User: The target is a phage protein.

Target sequence: MTTTKISICNMALNQIGAKSIQSFDDHTDNARRCAVLYDQTRKALLRMHPWSCAKKRTQLAPVSTHPVFDYAHAFRLPSDFVRLYSTGSTNFEIENNHILSNLNVINLTYIYDNNNEDTWDSLLVEAMTYYMAHKLGKAITGSNAESDSAWQSLQMLLKQARAINGQERPSQDFSSNYESSLIGVRY

Starting minibinder: DDDDEEDEEDEEEQKEQAKENKKNVQMLKDDFEDFMQHRREQGGDDEELEEAAEDFKEMMKSILQV

Folding the sequences together gives this model.
């Protein structure tokens, strides 16, 4: 049950009724299409939502050049940066792949290009399956039906994910109430 | 010519990252427009299309406010 690039591709292929692959190097059209699409699709998907399994922290120091005005320092974004989560500050801008700030250190939390699918949670795996099915569906089946259905499923999943994040805490925790009950006994 | 050859390499890497980011955003826009076109051709109702467009707009706000 290890999630891999191939297992995700095969879940997507199965959803559109197409033949599975064994590797990106197979001499089949399905393998070629997956190999061409996979990395770009992953990076686009990781940009769409602040996925918890792709969250990373780092501390940035300023580069030697500085902004012309408004800010004292510029900080280079990491090479695996996909999306901002937090800078620990409210007074910053992002410009030309740098963070501009008056702070002399940025405690950056960000979404990175997590290329290790066995660390993904099930929500991200499901989303990637839908997005790959969307991209593959018309090209392989000659029909829009599976491609459109996959897109709708992806958007519904993302809408639900955004609603949970907007509540600040996932409504978590019916079963974690046991741990909360232990803490609540102390109250 | 400056003696800032590492700065030139770093600047080029930054340009390539920005170019890839634009390509990924454009790919997402293209995917959405293709979906909307297909739904119009299949007779999707106005409420469905309007809701899909609004959901996409909210997602794009989230992406572009990096």
């Amino acid at each position: 049950m290890t999630t891999t690039k191939i297992s995700i591709c095969n879940m997507a292929l199965n959803q559109i009724g197409a033949k599975s692959i064994q590797s990106f190097d197979d001499h089949t059209d399905n393998a070629r299409r997956c190999a061409v699409l996979y990395d770009q699709t992953r990076k686009a998907l990781l940009r769409m939502h602040p996925w918890s399994c792709a969250k990373k922290r780092t501390q940035l120091a300023p580069v030697s050049t500085h902004p012309v005005f408004d800010y004292a320092h510029a900080f280079r974004l990491p090479s695996d940066f996909v999306r901002l989560y937090s800078t620990g500050s409210t007074n910053f801008e992002i410009e030309n792949n740098h963070i501009l700030s008056n702070l002399n250190v940025i405690n950056l939390t960000y979404i990175y290009d997590n290329n290790n699918e066995d660390t993904w949670d099930s929500l991200l795996v499901e989303a990637m399956t839908y997005y790959m099915a969307h991209k593959l569906g018309k090209a392989i089946t000659g029909s829009n039906a599976e491609s459109d259905s996959a897109w709708q499923s992806l958007q519904m999943l993302l809408k639900q994910a955004r609603a949970i994040n907007g509540q600040e805490r996932p409504s978590q925790d019916f079963s974690s109430n046991y741990e909360s009950s232990l803490i609540g006994v102390r109250y | 010519d400056d003696d800032d050859e590492e700065d030139e390499e770093d600047e080029e890497e930054q340009k390539e990252q920005a170019k890839e980011n634009k390509k990924n955003v454009q790919m997402l826009k293209d995917d959405f427009e293709d979906f909307m076109q297909h739904r119009r051709e299949q007779g999707g109702d106005d409420e469905e299309l309007e809701e899909a467009a609004e959901d996409f707009k909210e997602m794009m706000k989230s992406i572009l406010q990096v």

All structures and binding outcomes here are computed, not measured.

What does Asn24His+Phe35Trp do in the binder's first helix?

Reply: It ranks better and becomes the parent sequence. Asn24 touches only target Ala44, whereas His24 also reaches Lys43 and Arg47 and hydrogen-bonds to Gln40. Trp35 keeps phenylalanine's packing against target Asp148 and Trp151, and its ring NH allows a hydrogen bond to Asp148's backbone. Either mutation could be responsible.

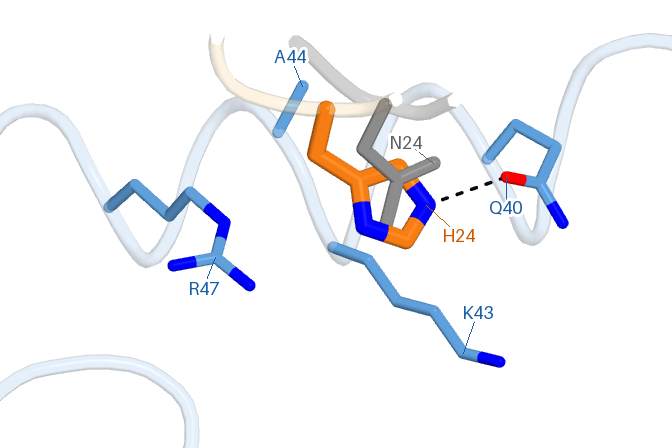
Asn24His, with the old side chain gray, the new one orange, and target Gln40, Lys43, Ala44 and Arg47 blue. Here and below, any dashes link polar atoms that lie close in one sampled model; the text follows the consensus of the predictions, so the two can differ.

User: And Phe32Asn, in the same helix?

Reply: The calculation favors it, so it joins the parent sequence. Both side chains rest against target Trp151, and binder Asp34 loses its salt bridge to target Lys138, so the contacts leave the gain unexplained.

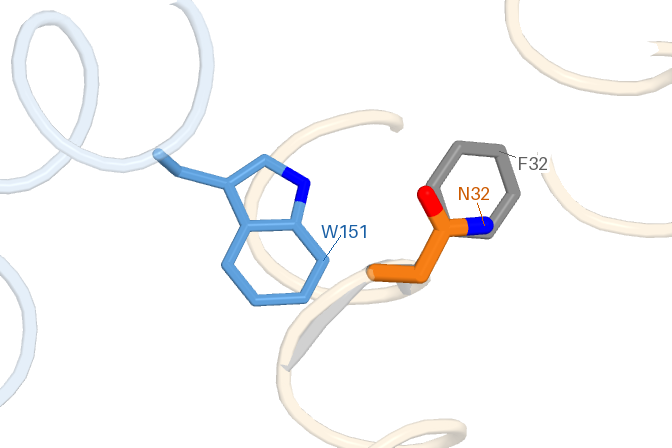
Phe32Asn beside target Trp151.

User: What about Ile63Val in the second helix?

Reply: It ranks about the same and is not kept. Valine, one carbon smaller, still meets target Arg47, suggesting that either branched side chain serves.

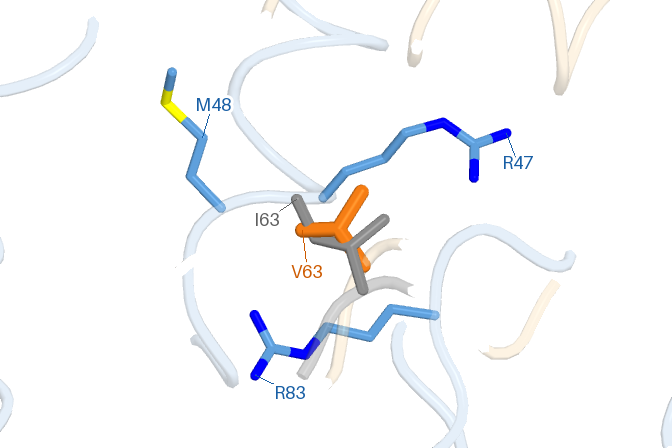
Ile63Val with target Arg47, Met48 and Arg83.

User: How does Asp10Ser+His38Thr fare in the first helix?

Reply: It ranks far worse. Ser10 hydrogen-bonds to target Arg76, which Asp10 only grazes. However, His38 hydrogen-bonds to target Asn144 and Asp148, while Thr38 merely touches Asp148. Threonine is probably too short to replace those bonds, though neither mutation is tested alone.

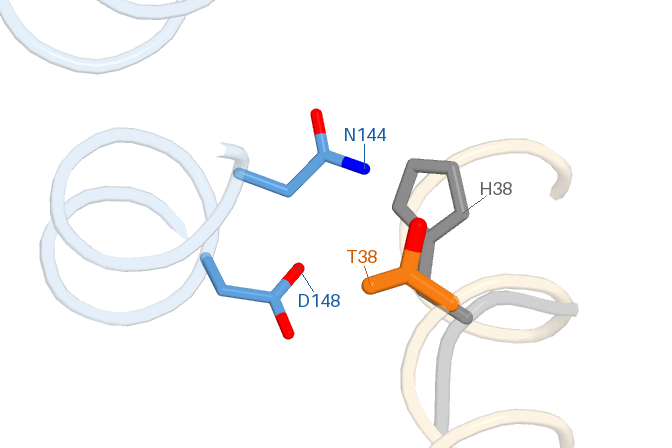
His38Thr near target Asn144 and Asp148.

User: What happens with Gln17Glu in that helix?

Reply: It is expected to reduce affinity. Gln17 hydrogen-bonds to target Asn97 and the backbone of Pro78 and Ser79, but Glu17 retains only the Asn97 bond. The likely reason is that glutamate lacks the amide NH₂ that donates to backbone carbonyls.

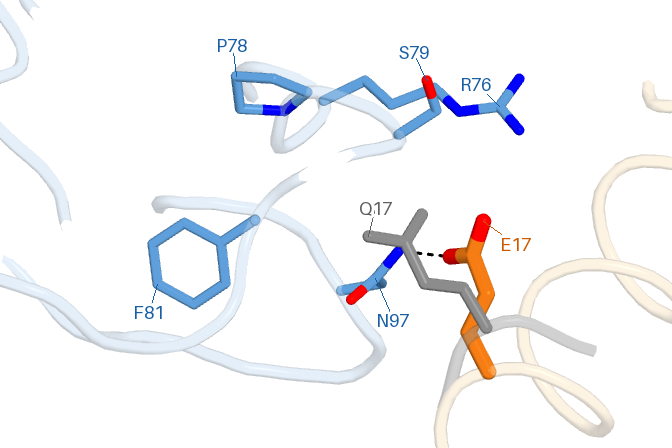
Gln17Glu among target Arg76, Pro78, Ser79, Phe81 and Asn97.

User: And Ser62Gly in the second helix?

Reply: This variant ranks better and becomes the parent sequence. Serine's hydrogen bond to target Arg83 disappears, but the binder resettles: its Asp55 backbone bonds to target Arg162, while its Phe56 and Met59 meet target Trp151 and Leu158, respectively. These contacts may outweigh the lost bond.

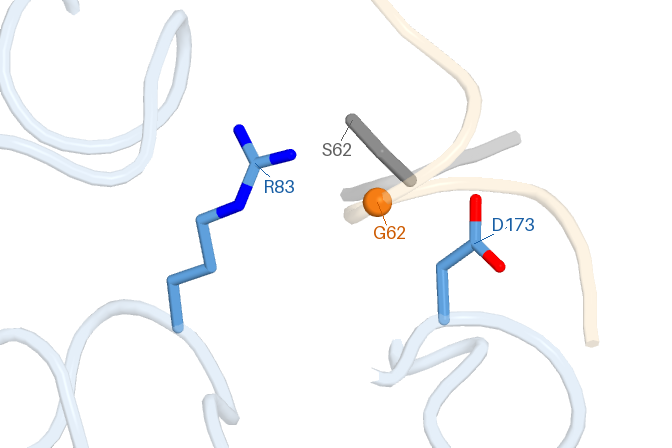
Ser62Gly with target Arg83 and Asp173.

User: What about Trp35His+Phe56Tyr, one in each helix?

Reply: The calculation strongly disfavors the pair. His35 keeps tryptophan's neighbors, bonding to target Asp148 itself instead of its backbone. Tyr56 loses phenylalanine's contact with target Trp151. As the binder moves, its Asn32 also leaves Trp151, and its Asp55 loses the Arg162 bond. More polar rings may suit this patch poorly, but their effects cannot be separated.

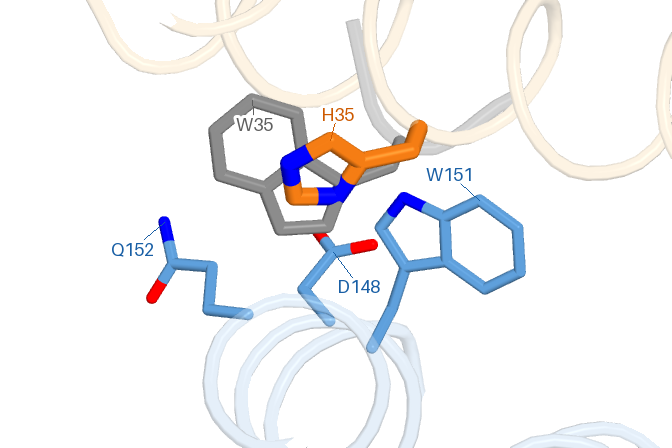
Trp35His beside target Asp148, Trp151 and Gln152.

User: How does Met27Phe do in the first helix?

Reply: It ranks far worse. Met27 lies against target Lys135, whereas the variant cannot be placed reliably on the target. A rigid ring may not fit where flexible methionine does.

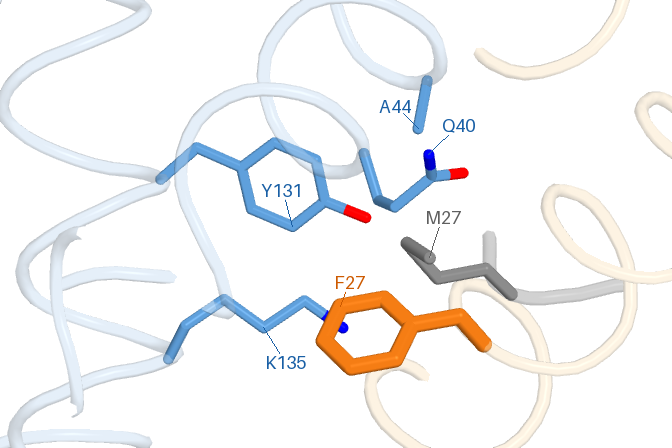
Met27Phe overlaid on the parent's pose, with target Gln40, Ala44, Tyr131 and Lys135.

User: And Glu6Tyr, early in that helix?

Reply: Predicted affinity is essentially unchanged, and Glu6 stays. The binder shifts, but neither side chain holds a lasting target contact, which probably explains the tolerance.

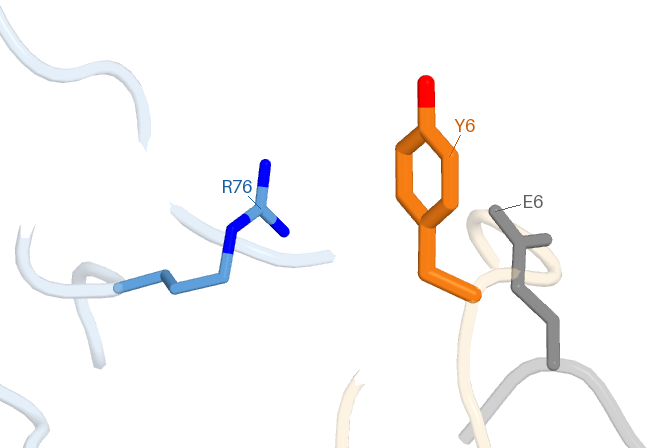
Glu6Tyr with target Arg76.

User: What does Val66Phe do in the binder's tail?

Reply: It ranks about level with the parent sequence and is set aside. Val66 has no consistent partner, while Phe66 reaches target Asn97, a contact that apparently adds little.

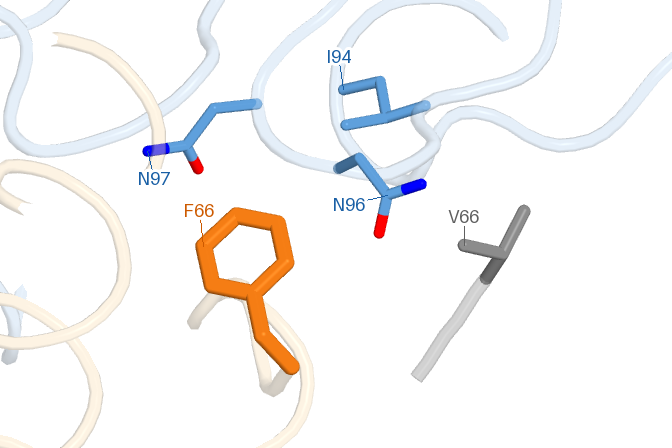
Val66Phe, with the old binder overlaid on the new pose, near target Ile94, Asn96 and Asn97.

User: What about Phe56Met in the second helix?

Reply: The calculation disfavors it. Methionine loses the contact with target Trp151, and the repositioned binder also gives up its Asp55 bond to target Arg162 and its Met59 packing against target Leu158. Since tyrosine misses Trp151 too, this site seems to prefer a plain nonpolar ring.

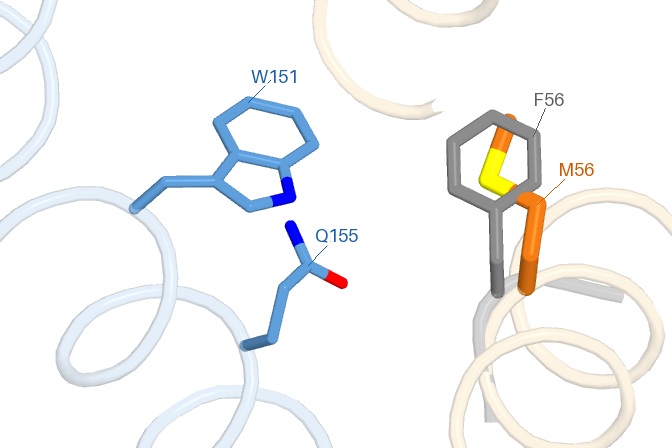
Phe56Met near target Trp151 and Gln155.

User: And Asp31Lys in the first helix?

Reply: It is expected to reduce affinity sharply. Asp31 hydrogen-bonds to target Tyr131 and His134 and forms a salt bridge with Lys135. With lysine, no dependable binding arrangement emerges, plausibly because reversing the charge turns attraction to Lys135 into repulsion.

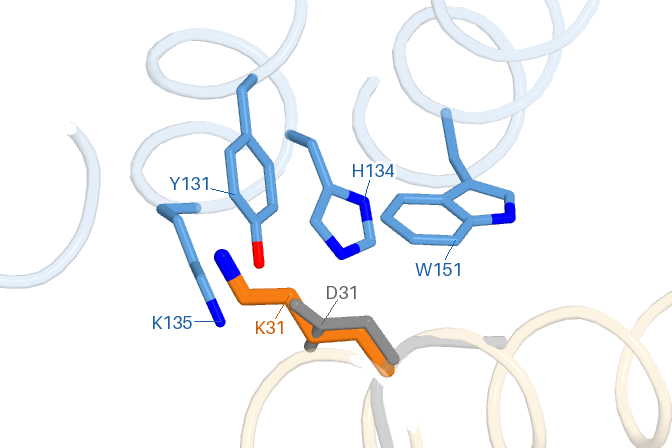
Asp31Lys overlaid on the parent's pose, with target Tyr131, His134, Lys135 and Trp151.

User: How does Lys15Glu+Ala18Ser fare in the same helix?

Reply: The ranking hardly moves, so neither is kept. Both positions lack steady target contacts before and after, so this charge reversal probably has little to disrupt.

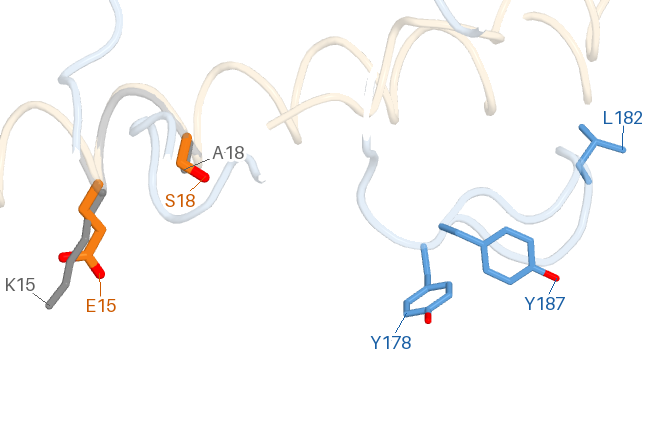
Lys15Glu+Ala18Ser with target Tyr178, Leu182 and Tyr187.

User: What about Asn21Ile, a turn further along?

Reply: The calculation has no clear preference, and Asn21 remains. Isoleucine exchanges a hydrogen bond to target Arg47 for packing against it, perhaps an even trade.

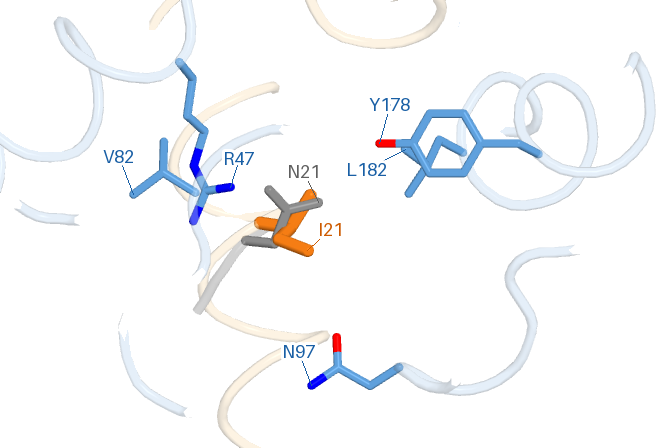
Asn21Ile among target Arg47, Val82, Asn97, Tyr178 and Leu182.

User: And Val25Ile+Leu28Met, also in the first helix?

Reply: It ranks about the same and is not carried forward. Val25 only brushes target Arg47, and Ile25 has no regular partner. Leu28 sits against target Ala44, Met48 and Tyr131, whereas Met28 meets Arg47 and Met48, seemingly providing comparable nonpolar packing.

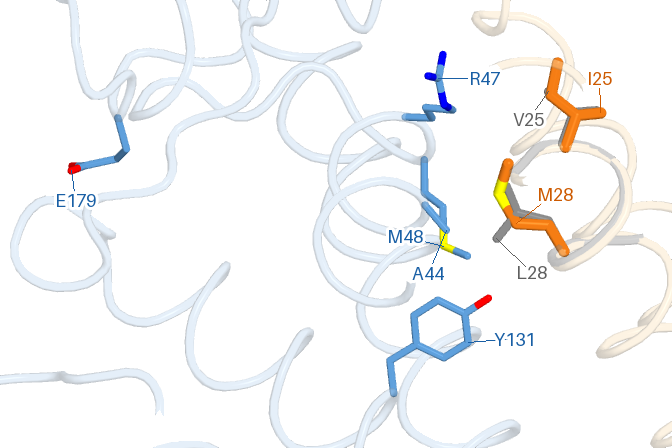
Val25Ile+Leu28Met with target Ala44, Arg47, Met48, Tyr131 and Glu179.

User: What does Gln65Ser do in the tail?

Reply: Expected affinity stays much the same, leaving the parent sequence unchanged. Gln65 makes no persistent contact and Ser65 only skims target Leu182, so little seems at stake.

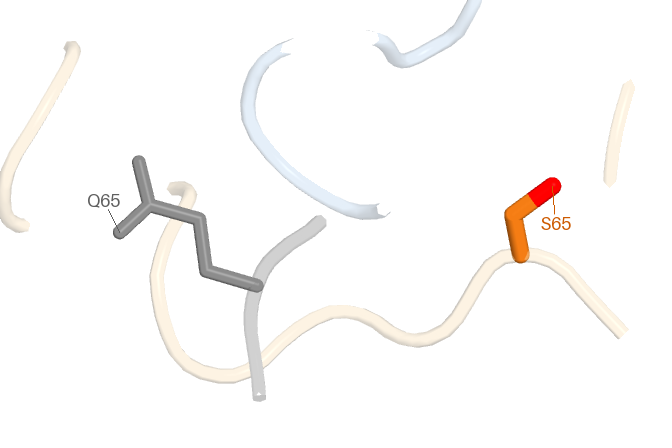
Gln65Ser, with the old binder overlaid on the new pose and no target residue close enough to draw.

User: And Leu64Arg, at the end of the second helix?

Reply: It ranks about level and is not adopted. Leu64 scarcely reaches target Asn177, and arginine's added charge finds no stable partner.

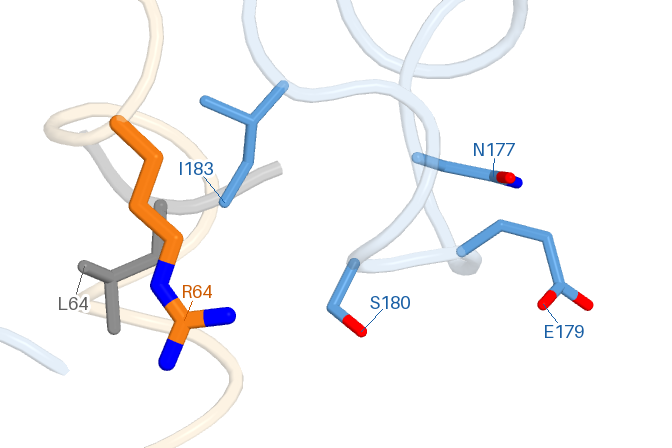
Leu64Arg near target Asn177, Glu179, Ser180 and Ile183.

User: Which design ranks best overall?

Reply: The one carrying Asn24His+Phe32Asn+Phe35Trp+Ser62Gly. It ranks far better than the start, and its interface is confidently predicted.

Final sequence: DDDDEEDEEDEEEQKEQAKENKKHVQMLKDDNEDWMQHRREQGGDDEELEEAAEDFKEMMKGILQV

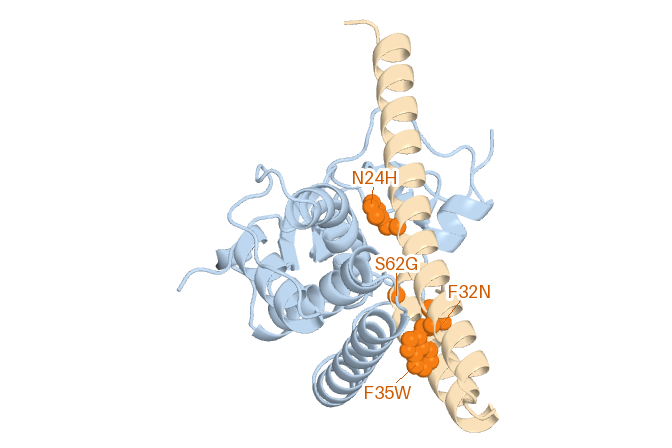
The final complex, with the target pale blue, the binder pale orange and side chains that differ from the start as orange spheres.

User: What does this target want from a binder?

Reply: The predictions favor well-matched polar groups along the first helix: an amide at binder position 17 for the target's Pro78 and Ser79 backbone, an acid at 31 for target Tyr131, His134 and Lys135, and probably histidine at 38 for target Asn144 and Asp148. Binder His24 and Trp35, favored as a pair, each combine ring packing with a hydrogen bond.

For nonpolar contacts, the predictions prefer flexible methionine at 27 against target Lys135 and phenylalanine at 56 against target Trp151. Larger is not always better, since asparagine outranks phenylalanine at 32 and glycine outranks serine at 62.

The calculation argues against a positive charge at 31, an acid at 17, a bulky ring at 27 and methionine at 56, as well as Asp10Ser+His38Thr and Trp35His+Phe56Tyr. The mutations tried at peripheral binder positions 6, 15, 18 and 64 to 66 make little predicted difference.